# Mutations in a nanobody modelled against a Paenibacillus immunity protein 63 domain

The binder, a nanobody, covered a target surface formed by a largely nonpolar helical face and neighbouring loops rich in charged residues. The target was an Immunity protein 63 domain-containing protein from Paenibacillus, possibly a single domain of it. All structures and outcomes were computational predictions, untested by experiment.

Target sequence: MIYHANQIIEKITTLLQKTTIYDQQHHMKWVRAPFFDQEPFELSPYVQITDEGYVLQMYERNVQMLNKLTTDVDDVVYWILEDTIQLILHTDRLQRQQDSSYTARDEISIEEQANQAFSEIGGIYEQWHHQHRRSTLETP

Starting nanobody: EVQLVESGGGLVQAGGSLRLFCAASGFTVRTSLTAWLRQAPGKRREWVALIYPDGDTDYADSVKDRFTISRDNAKNTVSLQMNSLKPEDTAIYFCARLVMRQLDLWGQGTQVTVSS

Structure prediction before any mutation:
């Protein structure tokens, strides 16, 4: 069964809402971008939904770096979770560095914060995160 | 090779304006998350402005309504228009790209000095 983009987005945002790092009003646009942006973002997920499944695409300077078909919606969900969590964490760290109050969270590595976010999500996505499955998915 | 090069810094009187430029090579600014940061002498590097791939922008409270980040896709540059400059805006200004899978890319910086 092939899901519509909005069904996949709803699953992803439900999972992200379990985490302490996610803000729907601020971050939902990043969950939607892989499905609806017409121009490829540099090294960001792009997903084309077809009758045959989900085509995982990634570009750098208009050169296609990835063009891989999967019928497993969990590959799509996982891939976008990894990307969105990294973007949230990197932008949050950047923005917090101007704050005069320094907290213990500011000393925690991006990797540790990502591990925590995936532990809050749980299930196969946590397992796949610890297996570093993102690198496997992004191998042509 | 990927590279960011800042320009447009200089000396300006308080209340004046400057426009900084960030030229990118080896990648496209239109599809990248680009930031301006600054570091004053003896201070931590602080965030100033972000421009997202979709064109949305965010600003630090200290510069909001005075600074404007923008992007020129044809020239592959990101700019920072700085108006109503204050002595506390004196800093080295850097542009940076956030790469979601890899290291942050930084330029060498451009000095902005605002005299009272």
């Amino acid at each position: 069964m092939i899901y519509h983009a909005n069904q996949i987005i709803e699953k992803i945002t439900t999972l992200l809402q379990k985490t302490t790092i996610y803000d729907q009003q601020h971050h939902m646009k990043w969950v939607r971008a892989p499905f609806f942006d017409q121009e490829p973002f540099e090294l960001s997920p792009y997903v084309q939904i077809t009758d045959e499944g989900y085509v995982l695409q990634m570009y750098e300077r208009n050169v296609q770096m990835l063009n891989k078909l999967t019928t497993d919606v969990d590959d799509v969900v996982y891939w976008i979770l990894e990307d969105t969590i990294q973007l949230i964490l990197h932008t949050d760290r950047l923005q917090r560095q101007q704050d005069s109050s320094y907290t213990a969270r500011d000393e925690i590595s991006i990797e540790e914060q990502a591990n925590q976010a995936f532990s809050e999500i749980g299930g196969i996505y946590e397992q796949w995160h610890h297996q570093h499955r993102r690198s496997t998915l992004e191998t042509p | 090779e990927v590279q960011l090069v800042e320009s447009g810094g200089g000396l300006v009187q308080a209340g004046g304006s400057l426009r900084l430029f960030c030229a990118a090579s080896g990648f496209t600014v239109r599809t990248s998350l680009t930031a301006w940061l600054r570091q004053a002498p003896g201070k931590r590097r602080e965030w100033v402005a972000l421009i997202y791939p979709d064109g949305d922008t965010d600003y630090a409270d200290s510069v909001k309504d005075r600074f404007t980040i923008s992007r020129d896709n044809a020239k592959n540059t990101v700019s920072l228009q700085m108006n109503s400059l204050k002595p506390e805006d004196t800093a080295i200004y850097f542009c940076a790209r956030l790469v979601m899978r890899q290291l942050d890319l930084w330029g060498q910086g451009t000095q902005v000095t605002v005299s009272s």

Numbering is sequential along each chain and follows no antibody scheme. All mutations were in the binder, and each mutant was built on and compared with the incumbent, the best design up to that point.

## F27Y and M100S

F27Y with M100S greatly tightened the binder's predicted grip, and both were carried forward. In CDR3, M100 had rested against target L87, whereas serine lightly touched a wider patch including target L43, S44, D83 and L87. A small hydroxyl side chain may suit this partly polar site. In CDR1, Y27 lost the phenylalanine's faint contact with target R61. Neither mutation was tested alone.

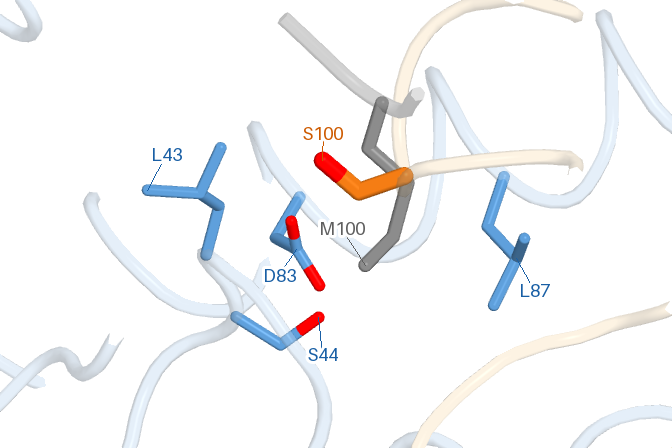
M100S beside target L43, S44, D83 and L87, with the old side chain gray, the new one orange and target residues blue. Dashes in these pictures mark polar contacts in a single prediction; the text counts only contacts that most of the models share.

## T31N and Q102R

The predicted effect of T31N with Q102R was a reduction in binding. In CDR1, T31 had lain against target E39 and F41 and shared a backbone hydrogen bond with E42. Asparagine kept F41 but bonded to the backbone of target P40 instead, possibly a poorer way to hold this loop. Position 102 in CDR3 only exchanged a glancing contact with target H90 for one with L43.

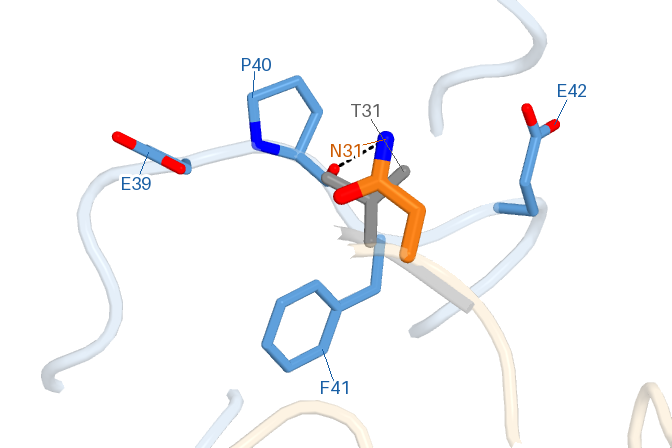
T31N with target E39, P40, F41 and E42.

## T31E and L50I

Predicted affinity following T31E and L50I turned out much lower, and the mutant could not be placed reliably on the target. Glutamate would bring negative charge close to target E39 and E42. In CDR2, isoleucine's branching might disturb the fit L50 had against target L94. Either could have been responsible.

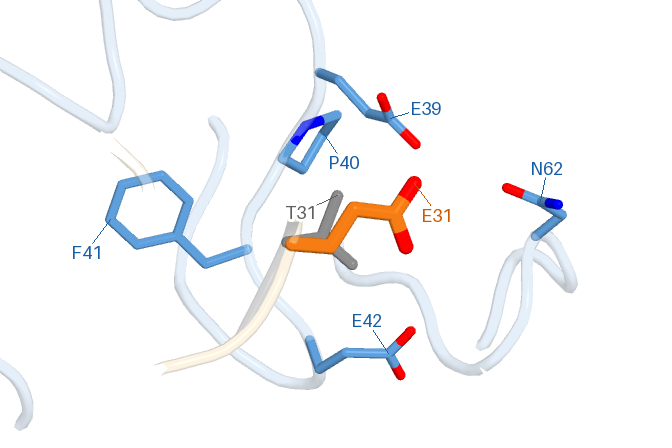
T31E, overlaid on the earlier pose, with target E39, P40, F41, E42 and N62.

## T28Y and L33F

T28Y with L33F was predicted to improve binding, and this mutant became the incumbent. Both lie in CDR1. T28 had made no lasting contact, but tyrosine reached target R61, whose guanidinium group can pair favorably with a ring. F33 kept the leucine's contact with target L87 and added W30, plausibly filling that nonpolar patch more fully.

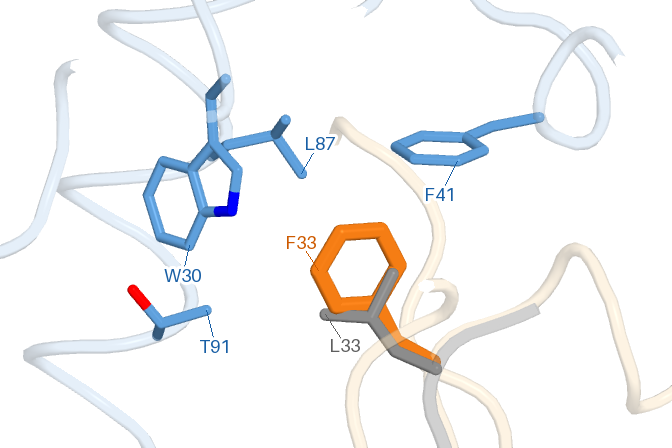
L33F with target W30, F41, L87 and T91.

## Y27W and L103F

With Y27W and L103F, the complex was predicted to form far less readily. Tryptophan pressed against target E42 and R61, which Y27 had only grazed, and CDR3 position 103, previously unengaged, reached target L94. However, binder Y28 lost R61 and framework L37 lost L94. The larger rings may have displaced existing partners.

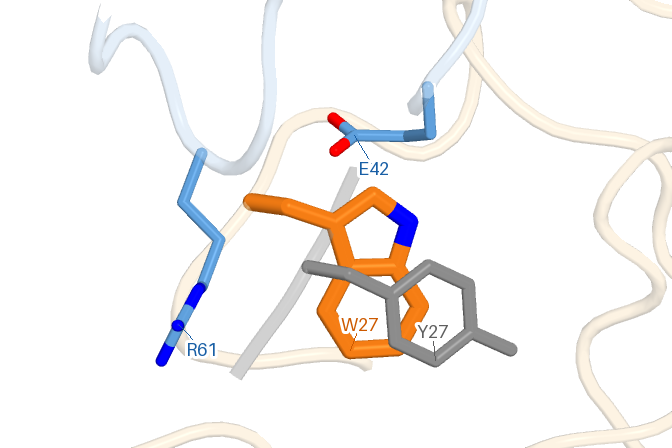
Y27W with target E42 and R61.

## A35I and S100V

A35I with S100V severely loosened the predicted grip, leaving no dependable pose. A35 in CDR1 had sat against target L94, and S100 against target Q86. Both replacements are larger and branched, so crowding was plausible, and valine also lacks serine's hydroxyl.

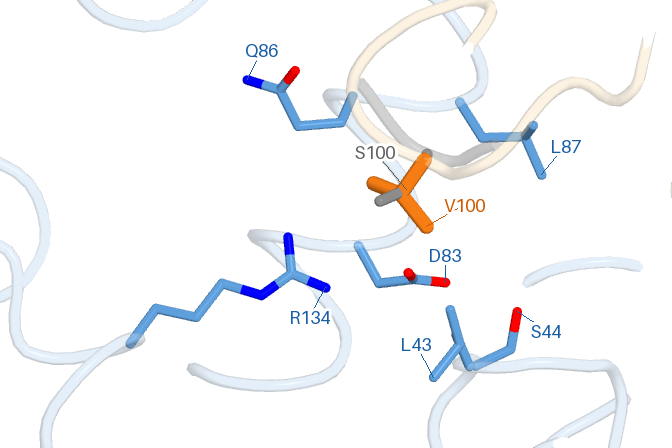
S100V with target L43, S44, D83, Q86, L87 and R134.

## L50P and Y52F

The computed effect of L50P with Y52F, both in CDR2, was a large reduction in binding, with the binder's placement uncertain. Y52 had contacted target W30 and hydrogen-bonded to Q95, a bond phenylalanine's side chain cannot make. L50 had only skirted target T91, L94 and Q95, but proline could distort the strand carrying it.

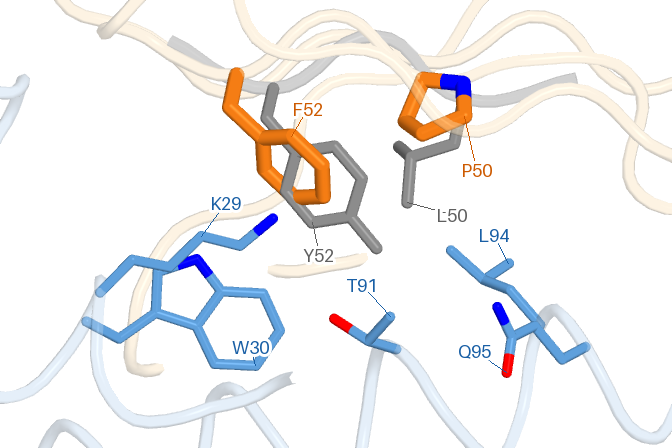
L50P and Y52F with target K29, W30, T91, L94 and Q95.

## L98F and L103M

Predicted affinity following L98F and L103M, both in CDR3, was essentially unchanged, and the incumbent stood. F98 added target H90 to the leucine's contact with T91, and M103 newly reached target L94. The extra contact along this helix brought no evident benefit.

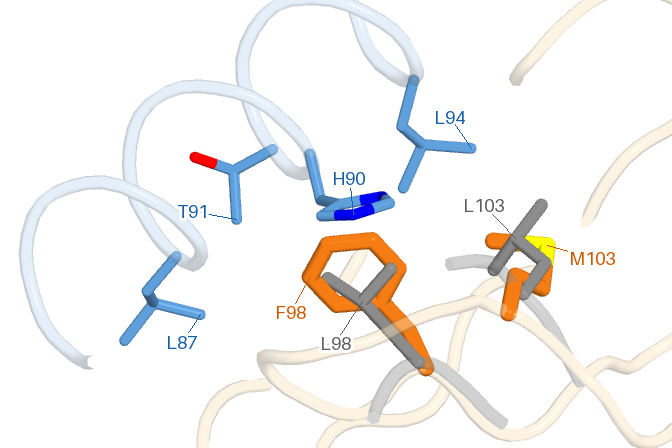
L98F and L103M with target L87, H90, T91 and L94.

## Y28Q and S100N

For Y28Q with S100N, the prediction was much worse binding, without a trustworthy pose. Glutamine removed the ring that had lain against target R61. Asparagine, though polar, is larger than the serine beside target Q86. Together with the valine mutant, this suggested a preference for a small residue at 100, although each came with a second mutation.

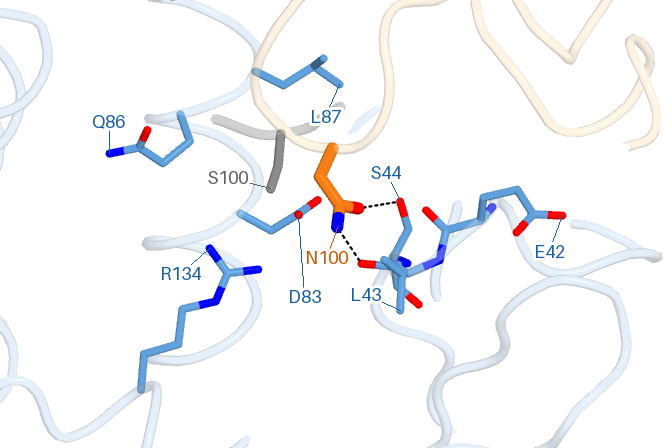
S100N with target E42, L43, S44, D83, Q86, L87 and R134.

## Y28W and D54R

Upon Y28W and D54R, the modelled complex formed far less readily. Tryptophan left target R61 and merely brushed N62. The charge reversal in CDR2 traded a salt bridge with target K29 for one with D37. Framework hydrogen bonds from binder W47 to target Q97 and binder D61 to target Q98 also vanished, suggesting that the binder had shifted.

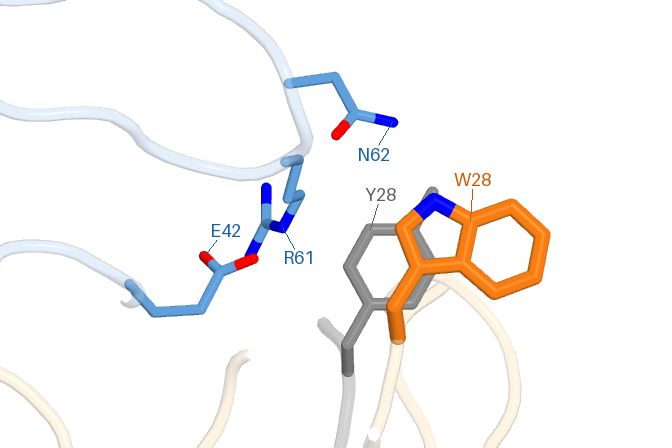
Y28W with target E42, R61 and N62.

## G26P and Y27N

G26P with Y27N, in CDR1, markedly weakened the predicted grip. Proline touched target R61 but lost the glycine's backbone hydrogen bond to it, and asparagine gave up the tyrosine's light contacts with target E42 and R61. The distant framework bonds to target Q97 and Q98 were again lost, perhaps because proline's restricted backbone altered how the binder sat.

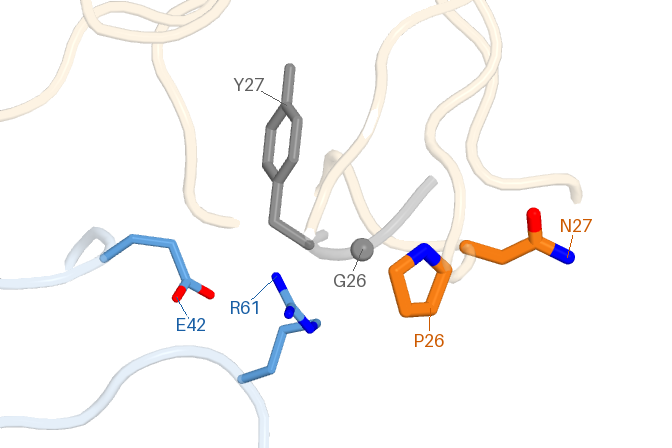
G26P and Y27N with target E42 and R61.

## Y27F and F33L

Restoring two starting residues through Y27F and F33L caused a large predicted reduction in binding. Position 27 grazed target E42 and R61 as before, but leucine at 33 lost target W30 and only skimmed F41, L87 and T91. The Y52 hydrogen bond to target Q95 and the D54 salt bridge to target K29 also disappeared. This was consistent with F33 supporting the interface, without isolating its role.

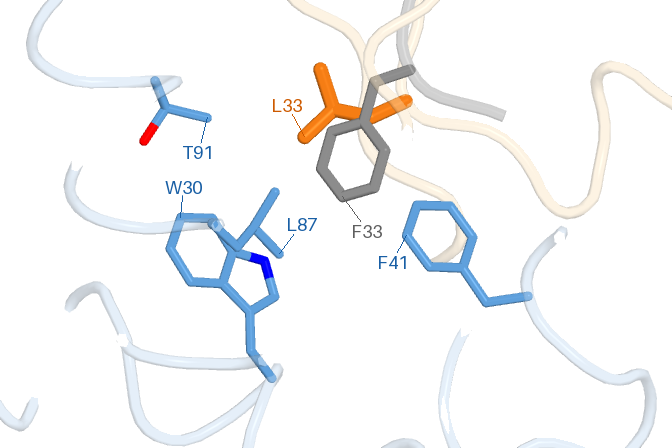
F33L with target W30, F41, L87 and T91.

## R30S and Q102H

Computed affinity after R30S and Q102H was much lower. Serine removed the salt bridge from CDR1 to target E39, while histidine gave the unengaged position 102 only a slight contact with target H90. Binder Y28 also lost target R61. The missing charge pair was a plausible cause.

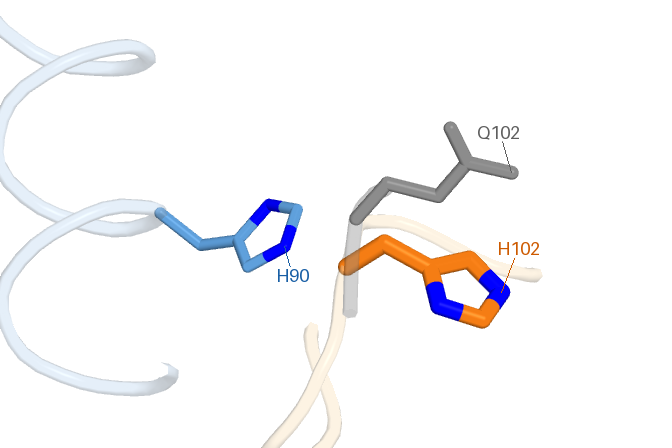
Q102H with target H90.

## Y28T and F33Y

Y28T with F33Y was predicted to make binding much worse. Threonine gave up target R61 and hardly reached E42. Y33 kept target W30 and L87 and added F41, but its hydroxyl may have been awkward in these nonpolar surroundings. The hydrogen bonds from binder W47 to target Q97 and binder Y52 to target Q95 were lost.

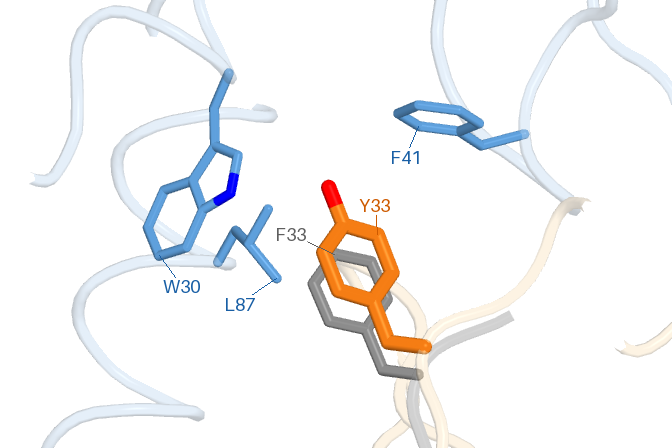
F33Y with target W30, F41 and L87.

## G26Q and L103V

With G26Q and L103V, the complex was predicted to form about as readily, and the incumbent was retained. Glutamine preserved a hydrogen bond to target R61, and valine, like leucine, stayed clear of the target. Elsewhere, binder R30 fitted more closely against target E39, T31 gained a hydrogen bond to target E42, and binder R97 formed a salt bridge with target E60, all without net gain.

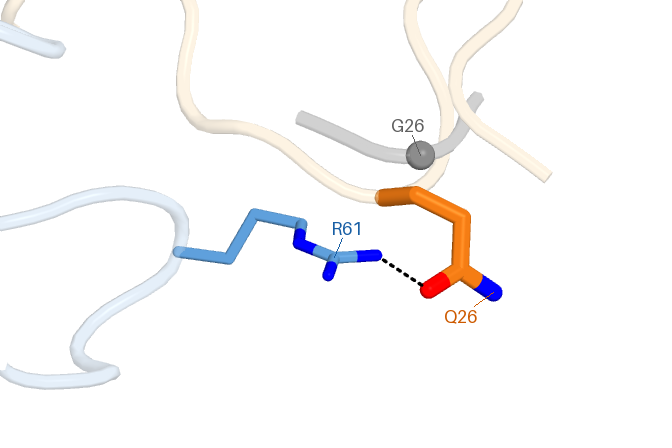
G26Q with target R61.

## L103G and D104L

L103G with D104L greatly tightened the predicted grip, and both were kept. These CDR3 positions had lacked stable contacts, and afterwards G103 just reached target H90 and L104 just reached L94. The gains at target E39, E42 and E60 matched those of the preceding, neutral mutant, so contacts did not explain the result. Glycine may have relaxed the loop, or leucine may have suited the nonpolar helix face better than aspartate.

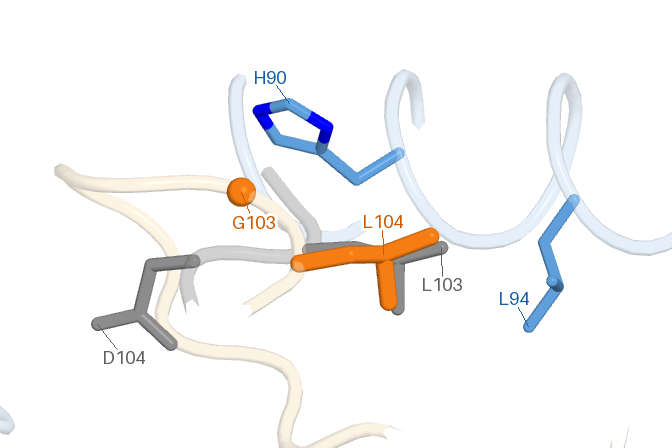
L103G and D104L with target H90 and L94, the earlier binder overlaid on the mutant's pose.

## Final design and target preferences

The best design carried F27Y, T28Y, L33F, M100S, L103G and D104L. It had a confidently modelled interface and was predicted to bind far better than the starting nanobody.

Final nanobody: EVQLVESGGGLVQAGGSLRLFCAASGYYVRTSFTAWLRQAPGKRREWVALIYPDGDTDYADSVKDRFTISRDNAKNTVSLQMNSLKPEDTAIYFCARLVSRQGLLWGQGTQVTVSS

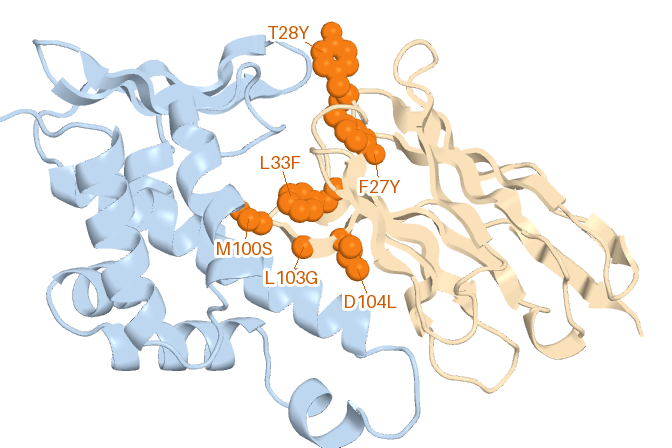
The final complex, with the target pale blue, the binder pale orange and side chains differing from the start as orange spheres.

Because mutations came in pairs, preferences at single positions remain inferences. The predictions favored a nonpolar centre, with binder F33 against target W30 and L87, and binder A35, L37, W47 and L50 around target L94. In CDR1 they favored tyrosines at 27 and 28, against target E42 and R61 respectively, and threonine at 31, hydrogen-bonded to E42. In CDR3 they favored a small serine at 100, finally hydrogen-bonded to target D83 and R134, and glycine and leucine at 103 and 104.

Around this centre, the best model matched charges: binder R30, R97 and R101 met target E39, E60 and E138, while binder D54 and D56 met target K29. It also kept hydrogen bonds from binder Y52, W47 and D61 to target Q95, Q97 and Q98.

The predictions argued against tryptophan at binder positions 27 or 28, proline at 26 or 50, added bulk at 35 or 100, negative charge at 31, and loss of the salt bridges at 30 and 54. Added contacts did not reliably improve predicted binding, particularly when established ones were lost.